# Editing a nanobody against ribosomal RNA large subunit methyltransferase H

Our target is ribosomal RNA large subunit methyltransferase H, from Bacillota: MKIKLITVGKLKEDYLRKGVDYYIKQLKKSYEVEVIELLDEKTPDTRSSKQEERIKSLEGERILSKVAPEDYVITLEIDGKKLDSEGFRSLMTSSLGDKKSVAFVIGGSLGISREVSKRSDYKLSFSDMTFPHQLMKLILLEQLSKARA

Our starting nanobody, numbered sequentially along the chain, is: QLQLQESGPGLVKPSETLSLTCTVSGGSVGDSQYAWGWIRQPPGKGLEWIGHILYNGYAYYNPSLENRVTISVDTSKNQFSLKLSSVTAADTAVYYCARSDVQKTDDDGLNFDYRGQGTLVTVSS

This is the structural model for those sequences.
């Protein structure tokens, strides 16, 4: 199984980068891993709903440019299906065990576009709590590392 | 060196379908870094974005044209194409195929960094 991790924006904090690099290294022991970091859009000083939707749409186009037709796409969304750690392990090992390529998508600070959400094959949520998207990358990788078969 | 070459009929009758092909050399339409687009310039007017397509078939269209336009990509021939249905005299323009880096955008969207020489398409009976 190949795991494609598609994220928007760069990690600003050194501890996040080091933690992410550690878990990517662990994950590569069990999976082929491709990490794709995409540029975020710069936000103007004032933001309207229209400007926010435009930013999400442009970031969404970048995300979709890296999605292959054969990818099973898992988006991290607040309103996605909630799983505990055993549920996530079961998803990876049992439900997705026959998939050749699984793509995890984490949007930028404004979230993902409607078009990206529509492409999703599985909408995942780890918590009702809201986390910064950069921290969500670390959380996802830690959970993937624990879910290894 | 990247080159984009438009081809297709220079004259189209009203109500018919305008069909153009862009042949890419020195690059690949299968490259996920780029979007492949069509723009046009009617006589005496500015450039108008028609639409663009990604290597994987996701296409984006100008809302004013979206009901009449189809863009497709053929990675095996290294080509992408434009079909514009139900044309009128207002569709007379120089048509350009173009490339953009999907990560290099401005406030208005994708910036096309390369374009072809252009081909004049006249809509006339």
């Amino acid at each position: 199984m190949k795991i494609k991790l598609i994220t928007v924006g760069k990690l600003k904090e050194d501890y996040l980068r080091k933690g992410v690099d550690y878990y990517i290294k662990q994950l590569k022991k069990s999976y082929e891993v491709e990490v794709i970091e995409l540029l975020d859009e710069k936000t103007p000083d004032t933001r309207s709903s229209k400007q926010e939707e435009r930013i999400k749409s442009l970031e969404g186009e970048r995300i979709l440019s890296k999605v292959a037709p054969e990818d099973y796409v898992i988006t991290l969304e607040i309103d996605g299906k909630k799983l505990d750690s055993e549920g996530f392990r079961s998803l990876m090992t049992s439900s997705l065990g026959d998939k050749k390529s699984v793509a995890f998508v984490i949007g930028g600070s404004l979230g993902i576009s409607r078009e990206v959400s529509k492409r999703s094959d599985y909408k995942l949520s780890f918590s009702d709590m809201t986390f910064p998207h950069q921290l969500m990358k670390l959380i996802l990788l830690e959970q993937l590392s624990k879910a290894r078969a | 060196q990247l080159q984009l070459q438009e081809s297709g009929p220079g004259l189209v009758k009203p109500s018919e379908t305008l069909s153009l092909t862009c042949t890419v050399s020195g690059g690949s339409v299968g490259d996920s870094q780029y979007a492949w687009g069509w723009i046009r310039q009617p006589p005496g007017k500015g450039l108008e974005w028609i639409g663009h397509i990604l290597y994987n078939g996701y296409a984006y269209y100008n809302p004013s044209l979206e009901n009449r336009v189809t863009i497709s990509v053929d990675t095996s021939k290294n080509q992408f194409s434009l079909k514009l249905s139900s044309v009128t005299a207002a569709d007379t323009a120089v048509y350009y195929c173009a490339r953009s880096d999907v990560q290099k955008t401005d406030d208005d969207g994708l910036n096309f960094d390369y374009r072809g020489q252009g081909t004049l398409v006249t809509v006339s009976s």

Every structure and binding outcome here is a computed prediction, and none comes from an experiment.

## Trial 1: N56F

Let's begin in the binder's CDR2, where N56 hydrogen-bonds to the backbone of target L64 and V67. If we make the edit N56F, the nanobody is predicted to bind less strongly. The variant has no reliable pose, but a phenyl ring cannot make those hydrogen bonds, which is the likely cost. The starting design remains our best so far, the incumbent.

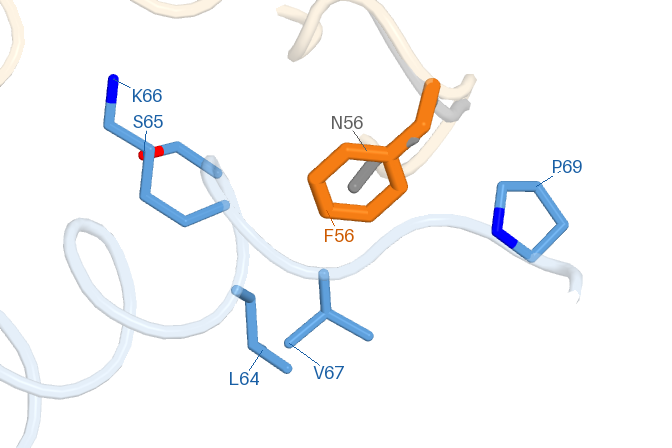
N56F laid onto the earlier pose near target L64, S65 and V67, with the old side chain gray, the new one orange and target residues blue. The close-ups each come from a single predicted structure, whose polar contacts are dashed; the discussion ignores those that don't recur across predictions.

## Trial 2: Q103F/D108T

In CDR3, Q103 rests against target L38 and L39 and hydrogen-bonds to the L39 backbone, while the backbone of binder D108 bonds to target R54. The prediction classes Q103F/D108T as affinity-reducing. No trustworthy pose emerges. Losing the glutamine amide may matter, though we cannot separate the two edits.

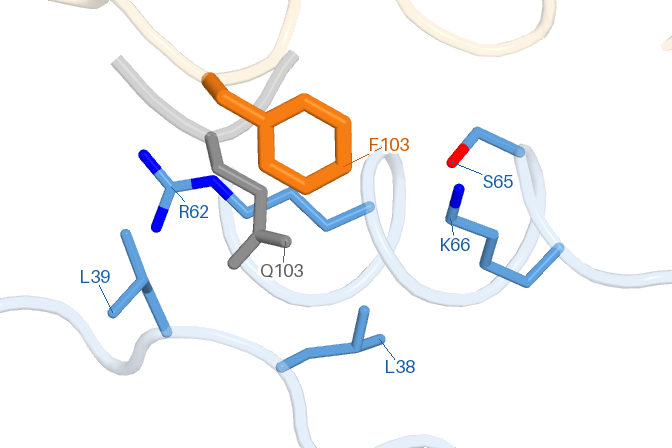
Q103F with target L38, L39 and R62.

## Trial 3: N56T

N56T offers a small polar replacement for the asparagine that bonds to target L64 and V67. This variant is expected to bind less tightly than the incumbent. Its placement is uncertain, but threonine's hydroxyl plausibly lacks the reach and geometry of the amide.

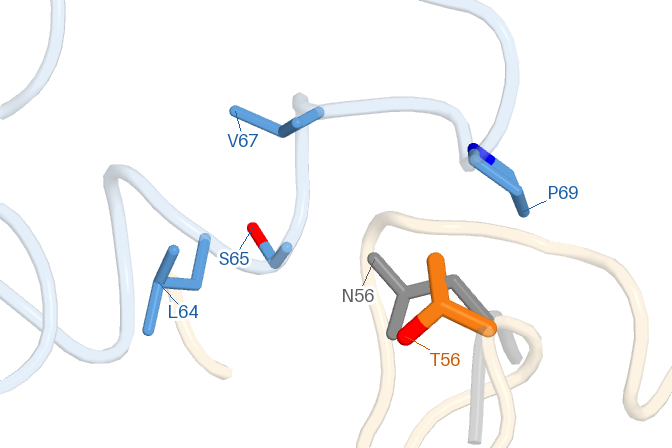
N56T laid onto the earlier pose, beside target L64, S65 and V67.

## Trial 4: Q103E

Q103E keeps the shape of the side chain lying against target L38 and L39 but makes it an acid. Predicted association is disfavored relative to the incumbent, and the new contacts are unresolved. Glutamate adds a charge and cannot donate a hydrogen bond, so it may be a poor partner for the L39 backbone.

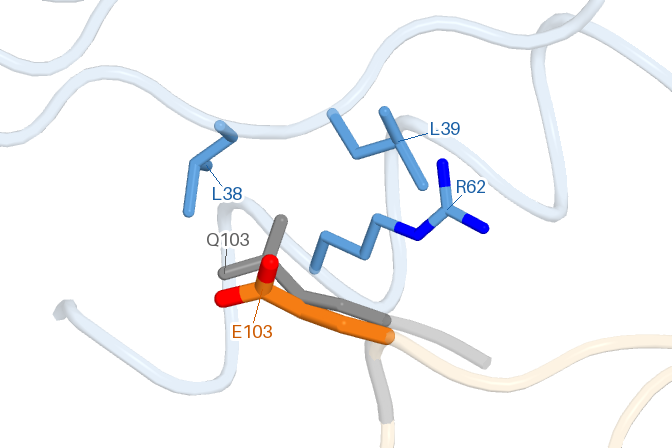
Q103E with target L38, L39 and R62.

## Trial 5: Q103I/D107W

Now we put hydrophobic residues at two CDR3 positions: Q103, which bonds to target L39, and D107, which only grazes target R54. Q103I/D107W probably impairs binding, according to the prediction. There is no dependable pose to inspect. The missing amide is again a suspect, and tryptophan's own effect stays unknown.

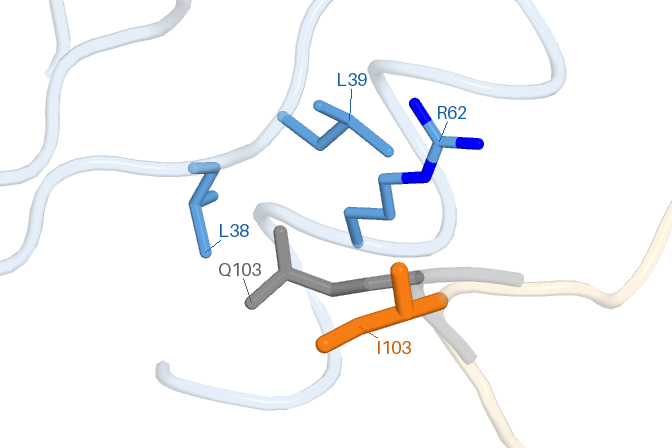
Q103I with target L38, L39 and R62.

## Trial 6: Y58G/Y60R

Back in CDR2, Y58 leans on target L64, while Y60 lies against target E61 and E115 and hydrogen-bonds to E115. With Y58G/Y60R, the binder is expected to hold the target less strongly. Arginine might seem suited to two glutamates, yet no clear pose forms. Removing both rings may cost more than any charge pairing returns.

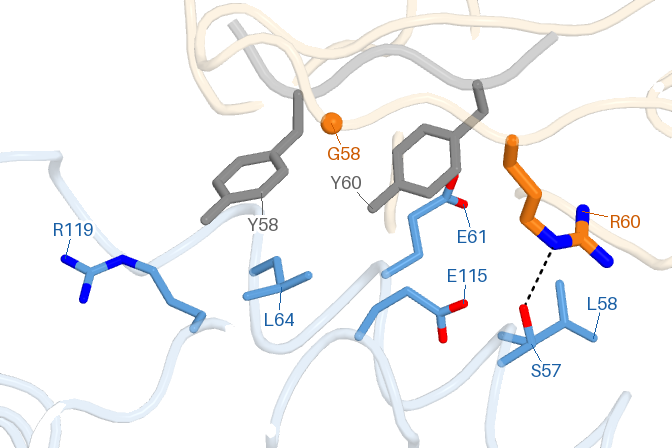
Y58G/Y60R with target E61, L64, E115 and R119.

## Trial 7: Y58L/Y60L

Y58L/Y60L puts leucines in place of those same tyrosines over target L64, E61 and E115. This mutant's computed class is affinity-reducing. It cannot be placed with confidence, but the result suggests that hydrophobic character alone is insufficient at one or both positions.

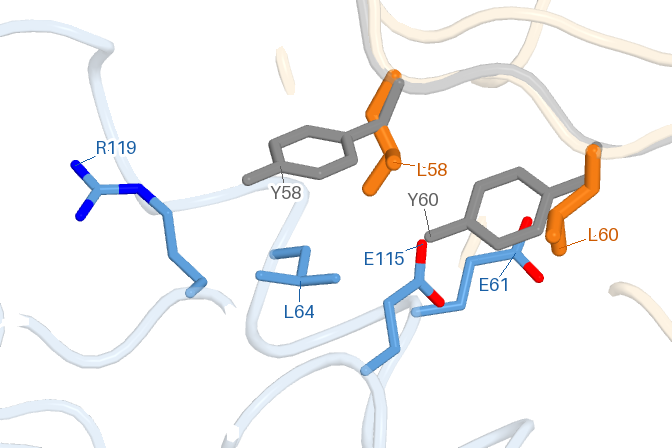
Y58L/Y60L laid onto the earlier pose, beside target E61, L64 and E115.

## Trial 8: N56V

N56V puts a small nonpolar group where asparagine bonds to the backbone of target L64 and V67. The variant is modelled as binding less tightly than the incumbent, with no settled pose. Aromatic, hydroxyl and aliphatic replacements have now fared alike, which points to the amide itself.

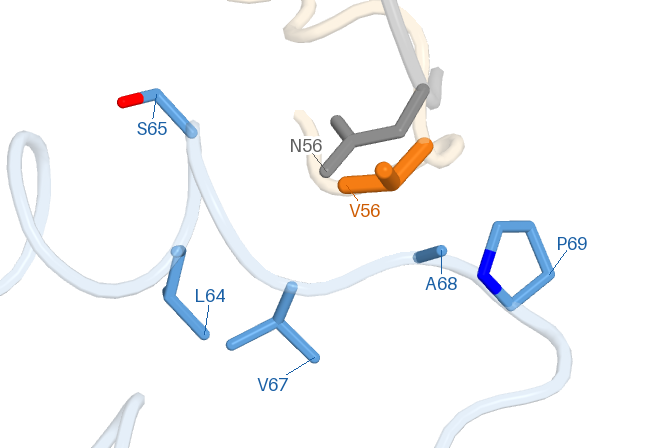
N56V with target L64, S65, V67 and A68.

## Trial 9: V102Y

V102, in CDR3, sits against S65 on a target helix. For the binder carrying V102Y, computed association is less favorable than for the incumbent. We get no reliable contacts, though tyrosine may simply be too large here. We still hold the starting design.

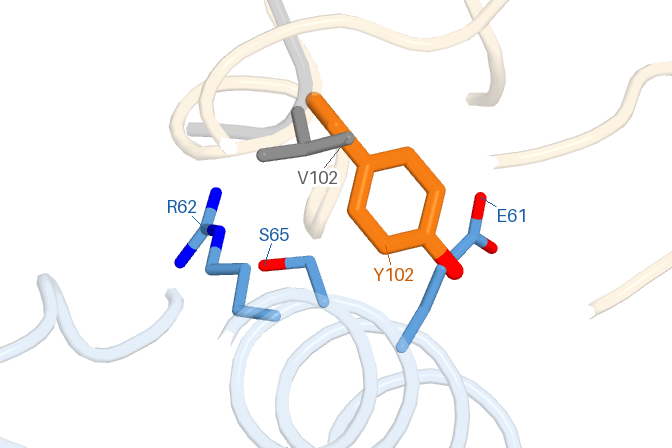
V102Y laid onto the earlier pose, beside target E61, R62 and S65.

## Trial 10: L54F/K104Y

L54 in CDR2 touches target S65, and K104 in CDR3 has no steady partner. L54F/K104Y is predicted to improve binding, and both edits enter the incumbent.

F54 now covers target E61 as well as S65, and Y104 meets target L39. Elsewhere, binder D107 gains a salt bridge to target R54, and binder S32 now uses its backbone to bond to target K66. Binder H52 stops packing against target E61, and binder T105 loses its bond to target E41. Added aromatic packing probably outweighs these losses, but neither edit can take the credit alone.

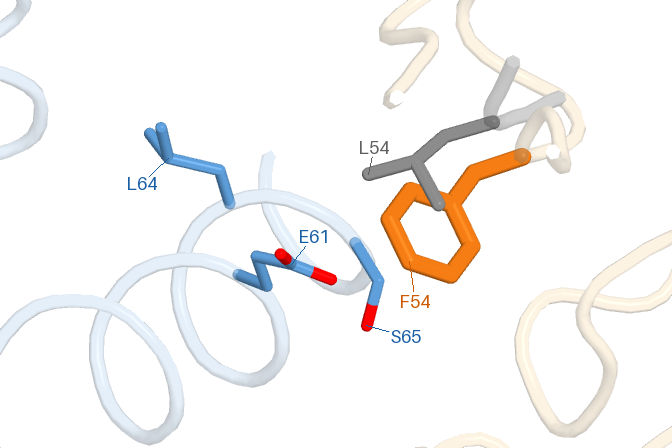
L54F with target E61, L64 and S65.

## Trial 11: Y60F

Binder Y60 lies across target E61 and E115 and hydrogen-bonds to the latter. If we remove only its hydroxyl, with Y60F, predicted binding becomes far weaker. The pose is no longer dependable. So large an effect from one oxygen suggests that the bond to E115 is an anchor, and we keep tyrosine.

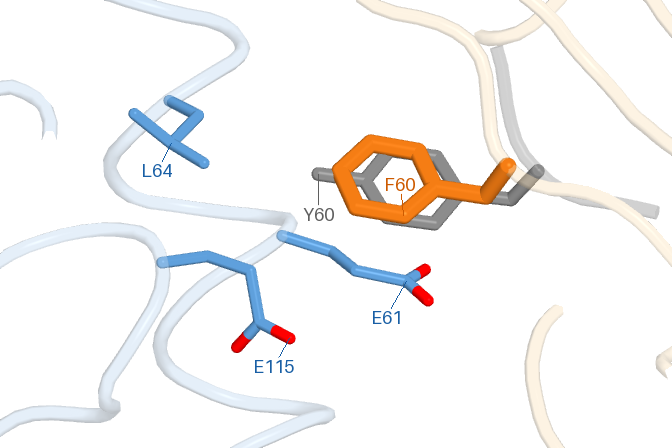
Y60F with target E61, L64 and E115.

## Trial 12: S32T/T105L

S32 in CDR1 and T105 in CDR3 use their backbones to bond to target K66 and R62, respectively. S32T/T105L is computed to be affinity-enhancing, and we carry both edits forward. Both bonds persist, and the backbone of binder V102 gains one to target R62. CDR3 may be sitting better against the helix, although the contacts show no direct role for either new side chain.

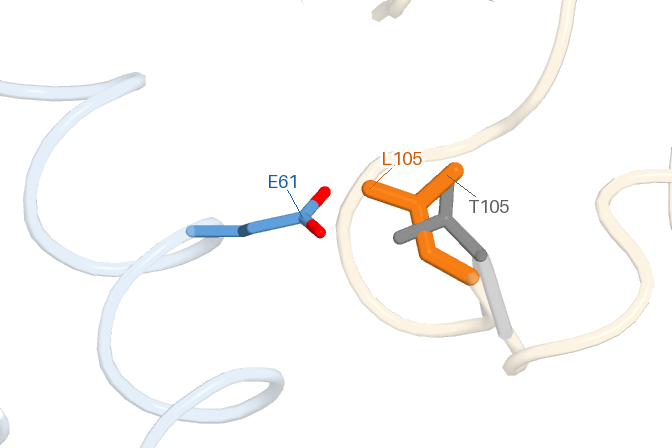
T105L with target E61.

## Trial 13: D106S

D106, also in CDR3, merely brushes target L58. The D106S variant is predicted to bind more tightly than the incumbent and takes its place. Serine makes no steady contact, so the contacts do not explain the gain. One possibility is that it helps to remove a charge from beside a hydrophobic residue.

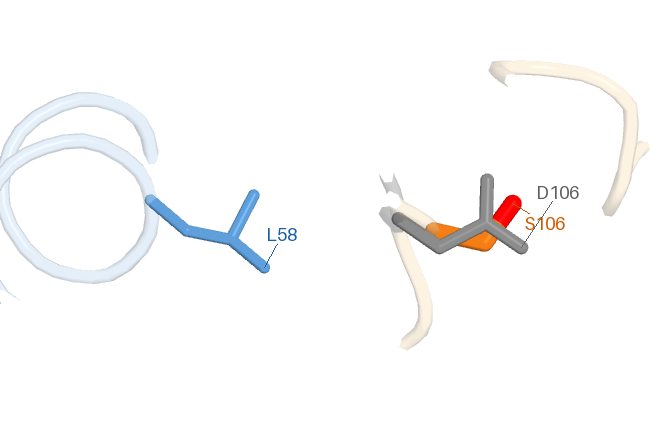
D106S with target L58.

## Trial 14: Y58F

Y58F takes the hydroxyl off the CDR2 ring that rests on target L64. Modelled association is strongly disfavored relative to the incumbent, so Y58 stays. Yet F58 still rests on L64, leaving this large drop unexplained by the contacts. The hydroxyl appears to matter even without an identified hydrogen bond to the target.

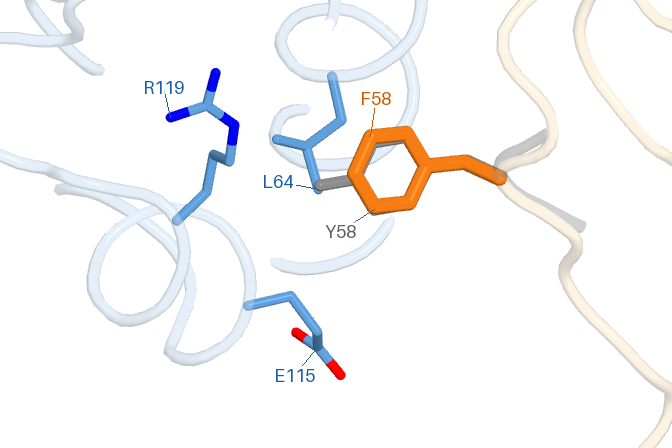
Y58F with target L64, E115 and R119.

## Trial 15: T32S

T32S restores serine at the CDR1 position whose backbone bonds to target K66. It probably makes little difference to computed binding, and the incumbent keeps T32. The bond survives, as we might expect of a backbone interaction. This suggests that T105L supplies most of the gain in trial 12.

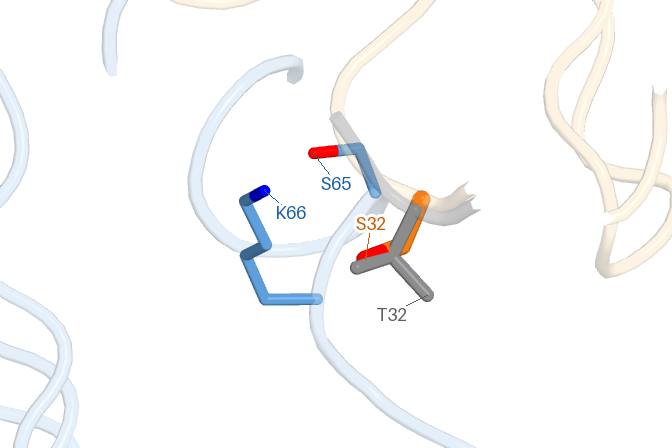
T32S with target S65 and K66.

## Trial 16: Q103Y

In the incumbent, Q103 hydrogen-bonds to the backbone of target E37 and L39 and lies against L38 and L39. If we introduce Q103Y, the nanobody is expected to bind less strongly, so glutamine stays.

Tyrosine keeps the packing, and its backbone bonds to target R62. However, the bonds to E37 and L39 disappear, and binder Y104 loses touch with target L39. Together with the other replacements here, this suggests that packing cannot substitute for a neutral amide that pairs with the target's backbone.

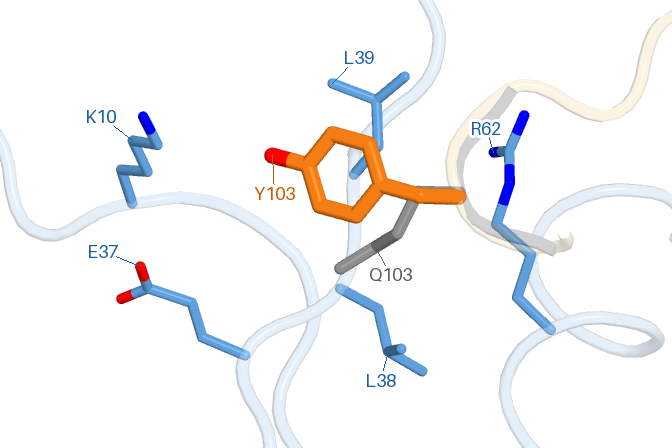
Q103Y with target E37, L38, L39 and R62.

## Trial 17: D107F

Binder D107 lies against target R54 and forms a salt bridge with it. D107F is classed as affinity-enhancing in the prediction and joins the incumbent. The salt bridge is gone, but the ring spreads over target R54, I55 and L58. Covering this largely hydrophobic patch of helix is probably worth more than a charge pair that must compete with water.

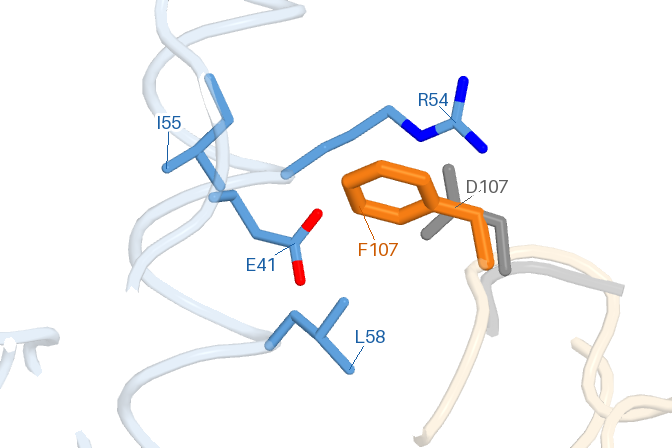
D107F with target R54, I55 and L58.

## Trial 18: F54L/N56G

In CDR2, F54 covers target E61 and S65, and N56 bonds to the backbone of target L64 and V67. The F54L/N56G variant is predicted to bind far less tightly than the incumbent, and we keep neither edit. No convincing pose remains. Reduced packing, the missing amide and a more flexible loop could all contribute.

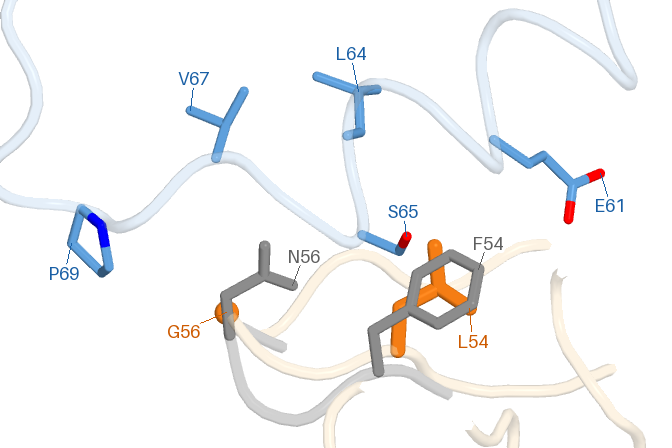
F54L/N56G with target E61, L64, S65 and V67.

## S32T/L54F/K104Y/T105L/D106S/D107F together

Our best design is the incumbent from trial 17. It has a confidently modelled interface and is predicted to bind far better than the start.

Its sequence is: QLQLQESGPGLVKPSETLSLTCTVSGGSVGDTQYAWGWIRQPPGKGLEWIGHIFYNGYAYYNPSLENRVTISVDTSKNQFSLKLSSVTAADTAVYYCARSDVQYLSFDGLNFDYRGQGTLVTVSS

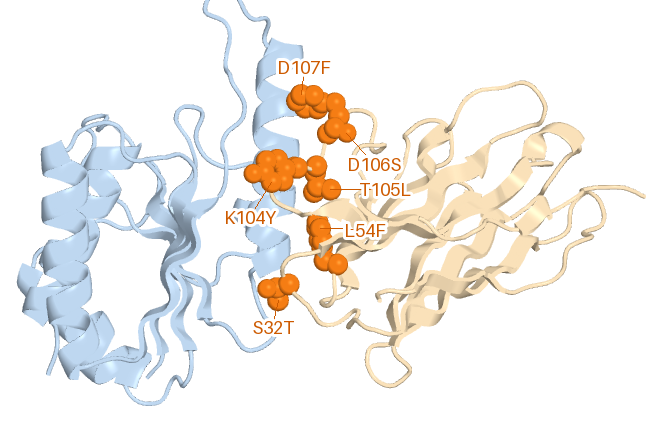
The whole final complex, with the target pale blue, the binder pale orange and side chains that differ from the start as orange spheres.

So what does this target want from a binder? The predictions favor well-placed polar groups. Amides at binder positions 56 and 103 meet the target's backbone, N56 at L64 and V67, and Q103 at E37 and L39. Tyrosine is favored at binder 58, over target L64, and at binder 60, bonded to target E115. Binder H52 and Y55 add hydrogen bonds to target E61 and V67, respectively, though no trial tests them.

Around that core, the predictions favor aromatic packing. The clearest case is binder F107 over target R54, I55 and L58. Binder F54 on target E61 and S65 and binder Y104 on target L39 are supported as a pair. In CDR3, the backbones of V102, Q103 and L105 hold target R62, with compact valine preferred to tyrosine at 102 and leucine probably helping at 105. Serine is preferred to aspartate at binder 106, while binder 32 accepts serine or threonine.

The predictions advise against replacing either amide, putting a large ring at 102, or removing the hydroxyl from Y58 or Y60, however conservative that edit looks.